# An antibody Fv against the PABC domain of polyadenylate-binding protein 3

The target was the PABC domain of *Arabidopsis thaliana* polyadenylate-binding protein 3.

Target sequence: PISKLTSSLASASPADRTRMLGEQLYPLVERHEPLHVAKVTGMLLEMDQAEILHLMESPEALKSKVSEALDVLRLSVD

Starting Fv, numbered sequentially along each chain: VH: QITLKESGPTLVKPTQTLTLTCTFSGFSLDDPDVQLSWIRQPPGKALEWLASILVHLITLYNPSLKSRLTVTKDTSKNQVVLTMTNMDPVDTATYYCARFNQDSPSYWGQGTLVTVSS VL: DIQMTQSPSSLSTSVGDRVTITCRASQDIYSVLAWYQQKPGKAPKLLIYDATSLQSGVASRFSGSGSGTDFTFTISSLQPEDVATYFCQQMLGFDATFGQGTKLEIK

The predicted pose of the binder on its target:
């Protein structure tokens, strides 16, 4: 639940907060982008915590942000 | 030159906690393309994934073993530590740390055999 | 998690024969698959990554093909030194799931 996560985040170090958010965000991103999930998750973790928490509660917002991240990556043939 | 090396005890008694260290060089866990994984192989059996550590130190565990495993990164060293509690003779295996990347070569440590015996 | 089903589990054939081993993934893994050779007491040796890319220093008789869920590993002409266990690994997910392995022997 988001409320329990928010409480735990408040008492965590900055590095622990990023890790905790990443561990929750990763499976959500994977549903939309299994091939580039690690890259996209890492990019999304650069956002403000409030925005990240919003993405966790809004599948539509997450889908849109994942699409934006993929555009930034310019995933092309090597 | 990417290298990884496992270190720790080779003999552990049942119920004890195993602590293994992976010392690595030539890459960074800050790279989102990279994961460092712990993998084990019982003698004569298939490889089994234990845990992985990713960018932002995101740590993911084999669900069947999650209650017994902890992976941490030493902030002052290029080392990742695996802790596995309540060891049993069935946990006798060669333990590897490895660096994986989706579209480039993987790199493996030489492995360390851990025997769990009274 | 992504499950890898490898076949056959063992294979006994003659020097010079063509060897084919298959792996099937439980979901689309694109081309993110590796093939390894492992001899007793040794760490796995990478042969092929990204489904088809031959690792540097690996003999050209080894090859890989496939994408999506179905992948094939081939030895074009079996040599005595190829006696080993071979297995696939999906590298799409963090869980590094492996096939059960194929034990290759010479008759």
């Amino acid at each position: 639940p988001i409320s329990k996560l928010t409480s735990s985040l408040a008492s965590a170090s900055p590095a622990d907060r990023t890790r905790m958010l990443g561990e929750q965000l990763y499976p959500l991103v994977e549903r939309h982008e299994p091939l580039h999930v690690a890259k996209v998750t890492g990019m999304l973790l650069e956002m403000d915590q409030a925005e990240i928490l919003h993405l966790m509660e809004s599948p539509e917002a997450l889908k849109s942000k994942v699409s934006e991240a993929l555009d930034v990556l310019r995933l092309s043939v090597d | 030159q990417i290298t990884l090396k496992e270190s720790g005890p080779t003999l552990v008694k049942p119920t004890q906690t195993l602590t293994l260290t992976c010392t690595f060089s030539g890459f960074s866990l800050d790279d989102p393309d990279v994961q460092l994984s712990w993998i084990r192989q019982p003698p004569g059996k298939a490889l089994e994934w234990l845990a992985s550590i990713l960018v932002h130190l995101i740590t993911l565990y084999n669900p069947s073993l999650k209650s017994r495993l902890t992976v941490t990164k030493d902030t002052s060293k290029n080392q990742v530590v695996l802790t596995m509690t309540n060891m049993d003779p069935v946990d006798t295996a060669t333990y590897y740390c490895a660096r994986f990347n989706q579209d480039s070569p993987s790199y493996w440590g030489q492995g360390t055999l851990v025997t769990v015996s009274s | 998690d992504i499950q890898m089903t490898q076949s056959p589990s063992s294979l006994s054939t003659s020097v010079g024969d063509r060897v084919t081993i298959t792996c099937r993934a439980s979901q689309d893994i694109y081309s993110v698959l590796a093939w390894y050779q492992q001899k007793p007491g040794k760490a796995p040796k990478l042969l092929i990554y990204d489904a088809t890319s031959l690792q540097s220093g690996v003999a050209s008789r080894f090859s890989g093909s496939g994408s999506g869920t179905d992948f094939t590993f081939t030895i074009s002409s079996l040599q005595p030194e190829d006696v080993a266990t071979y297995f696939c690994q999906q590298m799409l997910g963090f869980d590094a799931t492996f096939g059960q392995g194929t034990k290759l022997e010479i008759k």

All structures and binding outcomes here came from computation, not experiment.

## Trial 1: heavy H56Q + heavy L57Q

Heavy H56Q + heavy L57Q was predicted to make the Fv a weaker binder than the starting design. In CDR-H2, heavy H56 had rested against target T18 and L45, while heavy L57 grazed target R19 and E23. Flexible, polar glutamines may have covered this surface less well, but the variant could not be placed reliably.

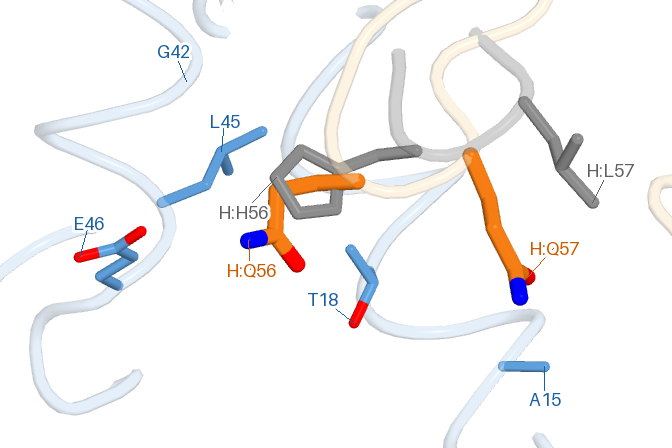
Heavy H56Q + heavy L57Q near target T18, G42 and L45, with old side chains gray, new ones orange and target residues blue. Here and below, any dashes link polar atoms that lie close in one sampled model; only those that persist from model to model count as bonds in the text.

## Trial 2: heavy L57I + light Y30F

For heavy L57I + light Y30F, the computed verdict was worse binding than the start. Light Y30, which had lain against target P34 and L35, lost its hydroxyl, while heavy 57, at the interface's edge, changed only its branching. No dependable structure emerged to explain the cost of such conservative substitutions.

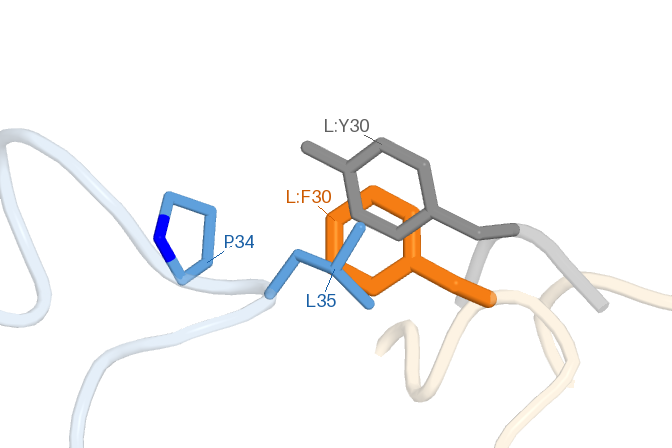
Light Y30F beside target P34 and L35.

## Trial 3: heavy L54D + light L92F

With heavy L54D + light L92F in place, the modelled Fv engaged the target less well than the start. Heavy L54 had contacted target Y26, and light L92 target P34 and L35. Aspartate put charge into a nonpolar contact, and phenylalanine added bulk. Either could have hurt, though the new arrangement was uncertain.

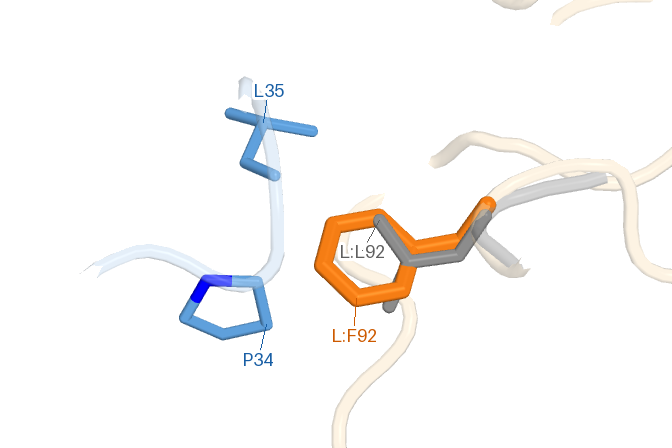
Light L92F, overlaid on the earlier design's pose, with target P34 and L35.

## Trial 4: light Y30I + light L92V

The model indicated that light Y30I + light L92V weakened the starting interface. Both original residues had covered the hydrophobic target loop at P34 and L35. Shorter, beta-branched side chains may have lacked the reach, but no trustworthy pose was available to check this.

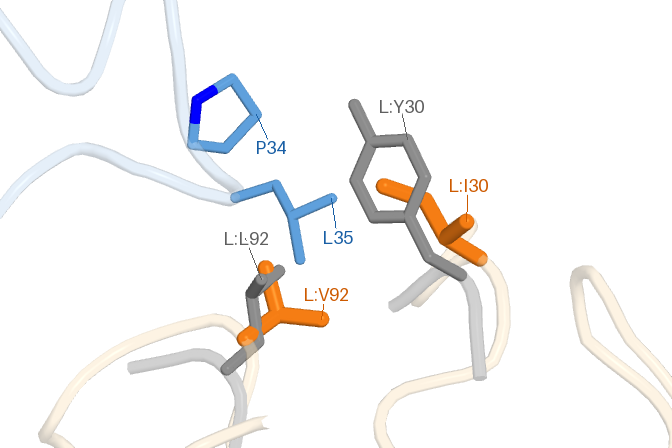
Light Y30I + light L92V at target P34 and L35.

## Trial 5: heavy D33W + heavy V55F

The heavy D33W + heavy V55F mutant was classed as lower in predicted affinity than the start. Heavy D33 had formed a salt bridge with target K39, and heavy V55 had brushed target A38. Tryptophan cannot pair charges with lysine, a plausible cost, although the position of both new rings remained unresolved.

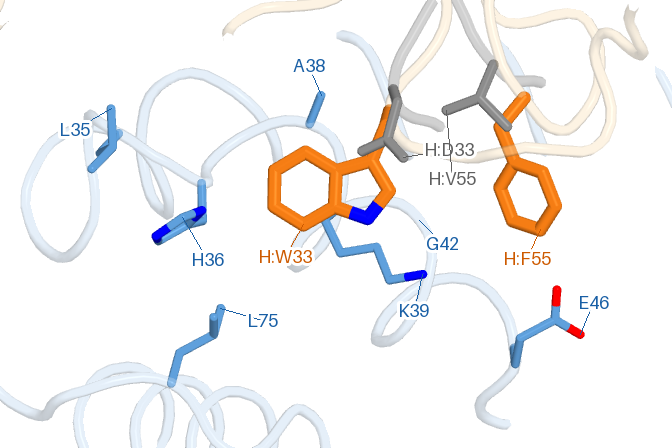
Heavy D33W + heavy V55F among target L35, A38, K39 and G42.

## Trial 6: heavy P32W + light V32I

Heavy P32W + light V32I weakened predicted binding relative to the start. Heavy P32 had sat against target K39, while light V32 scarcely reached target L35. Both substitutions added volume, so crowding was possible, but the modelled complex was too uncertain to show it.

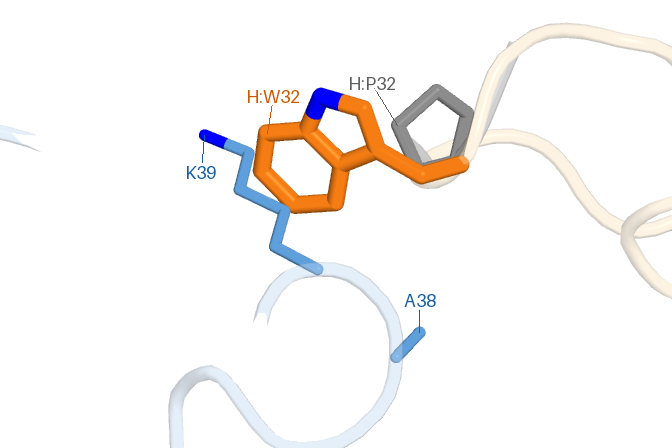
Heavy P32W, overlaid on the earlier design's pose, with target A38 and K39.

## Trial 7: heavy L57D + heavy Q102D

Heavy L57D + heavy Q102D was expected to leave the Fv less potent at binding than the start. Heavy Q102 had hydrogen-bonded to the backbone of target L35, and aspartate is shorter and lacks glutamine's donor group. Heavy L57 had lain near both target R19 and E23, a mixed setting for an acid. The new contacts could not be established.

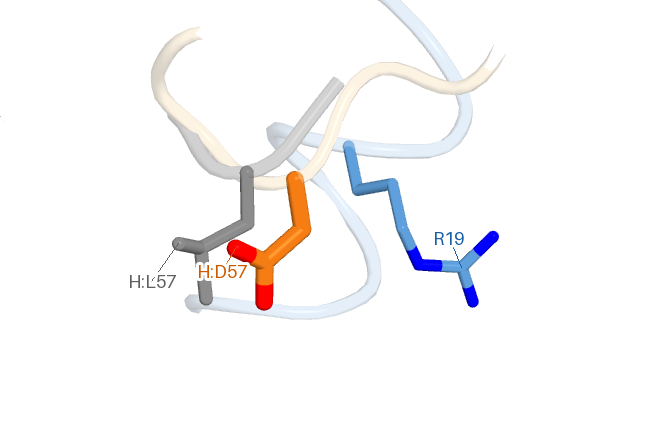
Heavy L57D beside target R19.

## Trial 8: heavy P32E + light A96I

For heavy P32E + light A96I, the prediction was far better binding than the start, making this the best design so far. Heavy E32 kept proline's packing against target K39 and added a salt bridge to it. Light 96 made no lasting target contact before or after, so any effect there was probably indirect.

Elsewhere, heavy I58 gained packing against target R19 and Y26, and heavy T59 added hydrogen bonding to target E23. Heavy H56 lost contact with target L45, as did light Y30 with target P34. Neither substitution could be credited alone.

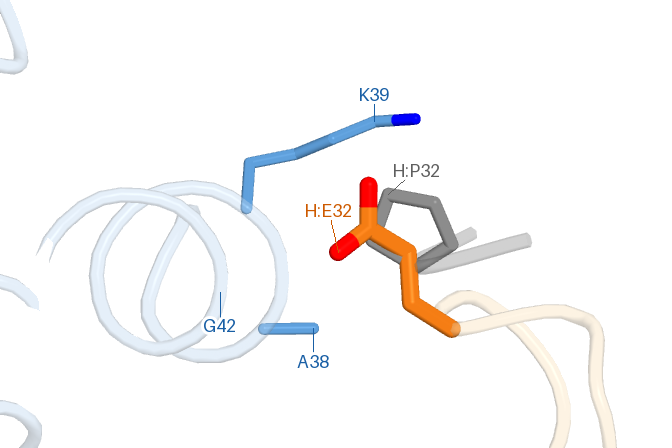
Heavy P32E with target A38, K39 and G42.

## Trial 9: heavy I58N + light L92W

With heavy I58N + light L92W, predicted engagement was far worse than for the trial 8 design. Heavy I58 had spread across target R19, G22, E23 and Y26, a helical surface where glycine leaves room for a nonpolar side chain. Asparagine may have suited it poorly, and tryptophan may have crowded target P34 and L35, the partners of light L92. No reliable binding geometry was found.

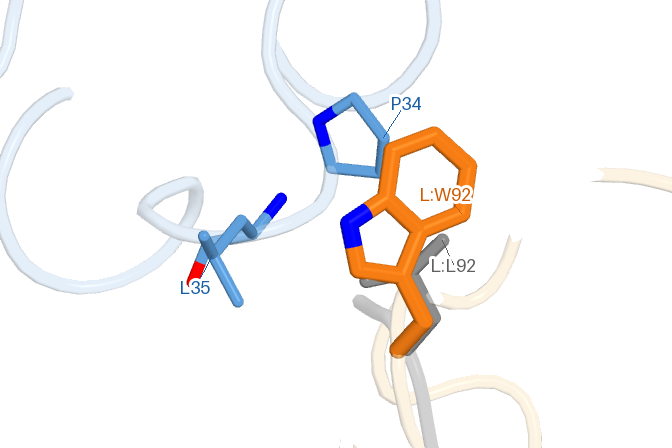
Light L92W, overlaid on the earlier design's pose, with target P34 and L35.

## Trial 10: heavy L57D + heavy Q102A

According to the model, heavy L57D + heavy Q102A greatly weakened the interface of the best design so far. Heavy D57 pressed against target R19, which leucine had only skimmed, but heavy I58 lost its own contact there. Heavy A102 gave up glutamine's marginal touch on target P34 and L35, and light Y30 parted from target L35. The new contact apparently did not repay these losses.

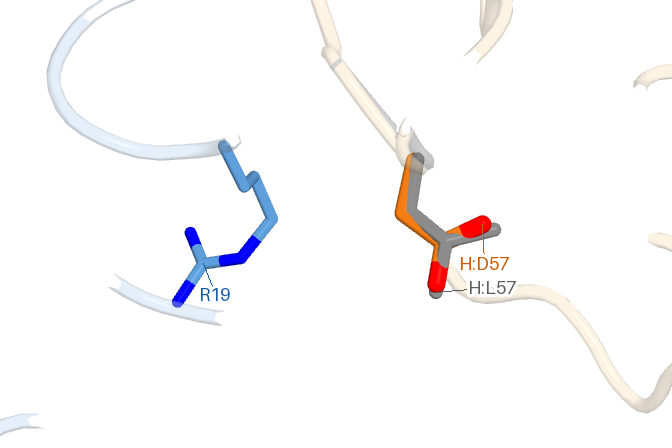
Heavy L57D next to target R19.

## Trial 11: heavy E32P + light F94G

The heavy E32P + light F94G mutant was classed as higher in predicted affinity than the trial 8 design and became the best design so far. Restored heavy P32 still lay against target K39, without glutamate's salt bridge. Light F94 had covered target Y26, P27 and E30, whereas glycine hardly reached target Y26.

However, the backbone of light G93 now hydrogen-bonded to target Y26, and light D95 no longer sat near the like-charged target E30. Heavy H56 regained target L45, while heavy I58 lost target R19. Glycine may have let CDR-L3 settle more favorably, though its effect was not isolated.

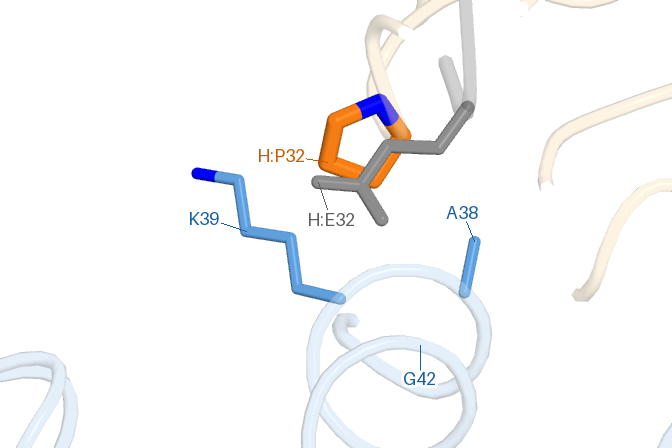
Heavy E32P with target A38, K39 and G42.

## Trial 12: heavy P32S + light G94N

Heavy P32S + light G94N sharply weakened predicted binding relative to the trial 11 design. Serine kept the contact with target K39, and asparagine packed against and hydrogen-bonded to target Y26, which glycine had only grazed. Heavy I58 lost its hold on that tyrosine, perhaps a poor exchange, but the contacts did not fully explain so large a drop.

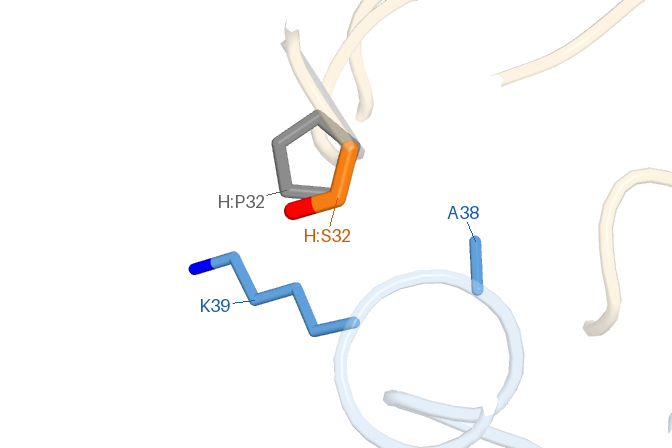
Heavy P32S beside target A38 and K39.

## Trial 13: heavy Q102F + light G93L

Heavy Q102F + light G93L was predicted to render the Fv a much weaker binder than the best design so far. Heavy 102 traded its hydrogen bond to the target L35 backbone for packing against target H36. Light 93 traded its backbone hydrogen bond to target Y26 for packing against target E30. Light Y30 regained target P34, but heavy I58 lost target Y26. Nonpolar bulk against polar residues seemed a poor replacement for hydrogen bonds.

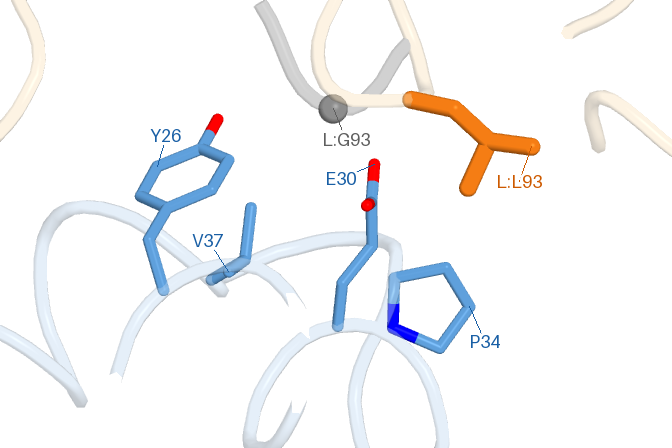
Light G93L among target Y26, E30, P34 and V37.

## Trial 14: heavy D33K + heavy T59D

For heavy D33K + heavy T59D, the computed call was far worse than the best design so far. Heavy D33 had paired with target K39, and heavy T59 had hydrogen-bonded to target E23 through backbone and side chain. Each replacement carried the same charge as that partner, suggesting repulsion, although the pose was uncertain.

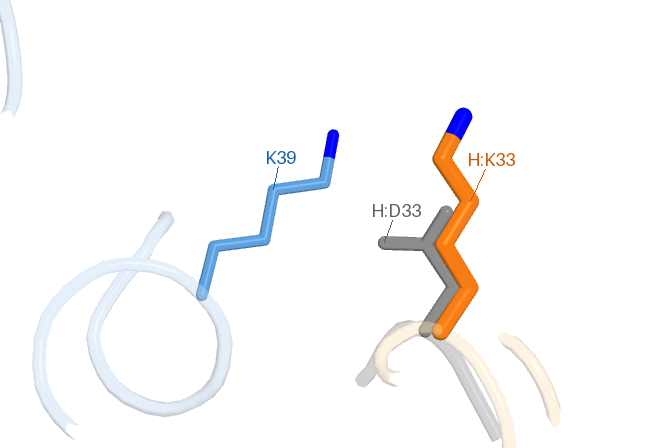
Heavy D33K, overlaid on the earlier design's pose, with target K39.

## Trial 15: heavy H56I + heavy Q102V

With heavy H56I + heavy Q102V in place, modelled engagement fell far below that of the best design so far. Isoleucine kept histidine's contact with target L45 but not target T18. Valine only brushed target L35, losing glutamine's hydrogen bond. Target E23 also lost its packing with heavy I58 and its bond to the heavy T59 backbone, suggesting that CDR-H2 had shifted. Light Y30 regained target P34, evidently without compensating.

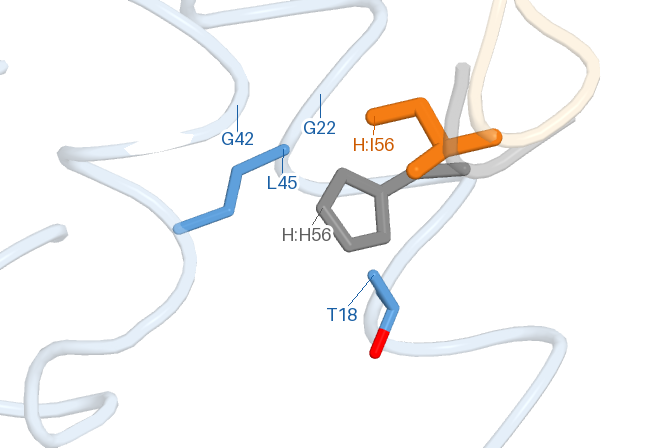
Heavy H56I among target T18, G22, G42 and L45.

## What the predictions favored

The overall best was the trial 11 design, predicted to bind far better than the start. It carried light F94G + light A96I, with heavy 32 returned to proline.

Final sequence: VH: QITLKESGPTLVKPTQTLTLTCTFSGFSLDDPDVQLSWIRQPPGKALEWLASILVHLITLYNPSLKSRLTVTKDTSKNQVVLTMTNMDPVDTATYYCARFNQDSPSYWGQGTLVTVSS VL: DIQMTQSPSSLSTSVGDRVTITCRASQDIYSVLAWYQQKPGKAPKLLIYDATSLQSGVASRFSGSGSGTDFTFTISSLQPEDVATYFCQQMLGGDITFGQGTKLEIK

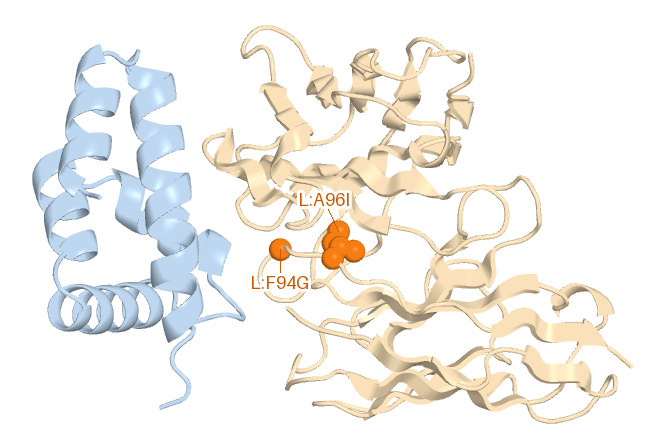
The final complex, with the target pale blue, the binder pale orange and side chains that differ from the start as orange spheres.

Along the target helix from T18 to Y26, the predictions favored nonpolar packing from heavy L54, L57, I58 and L60, with heavy H56 spanning target T18 and L45 and heavy T59 hydrogen-bonding to target E23. Target K39 was best met by acidic heavy D33 and compact heavy P32, although glutamate at heavy 32 also appeared in an improved design. The target P34–L35 loop suited light Y30 and L92 for packing, and heavy Q102 for a hydrogen bond to its backbone. In CDR-L3, the favored combination was glycine at light 93 and 94, presenting backbone to target Y26, with isoleucine at light 96.

Because substitutions came in pairs, these individual preferences remained inferences. The predictions argued against like charges facing target K39 or E23, polar replacements for the CDR-H2 aliphatic residues, resizing light L92, replacing heavy Q102, and gaining local contacts at the expense of heavy I58's packing.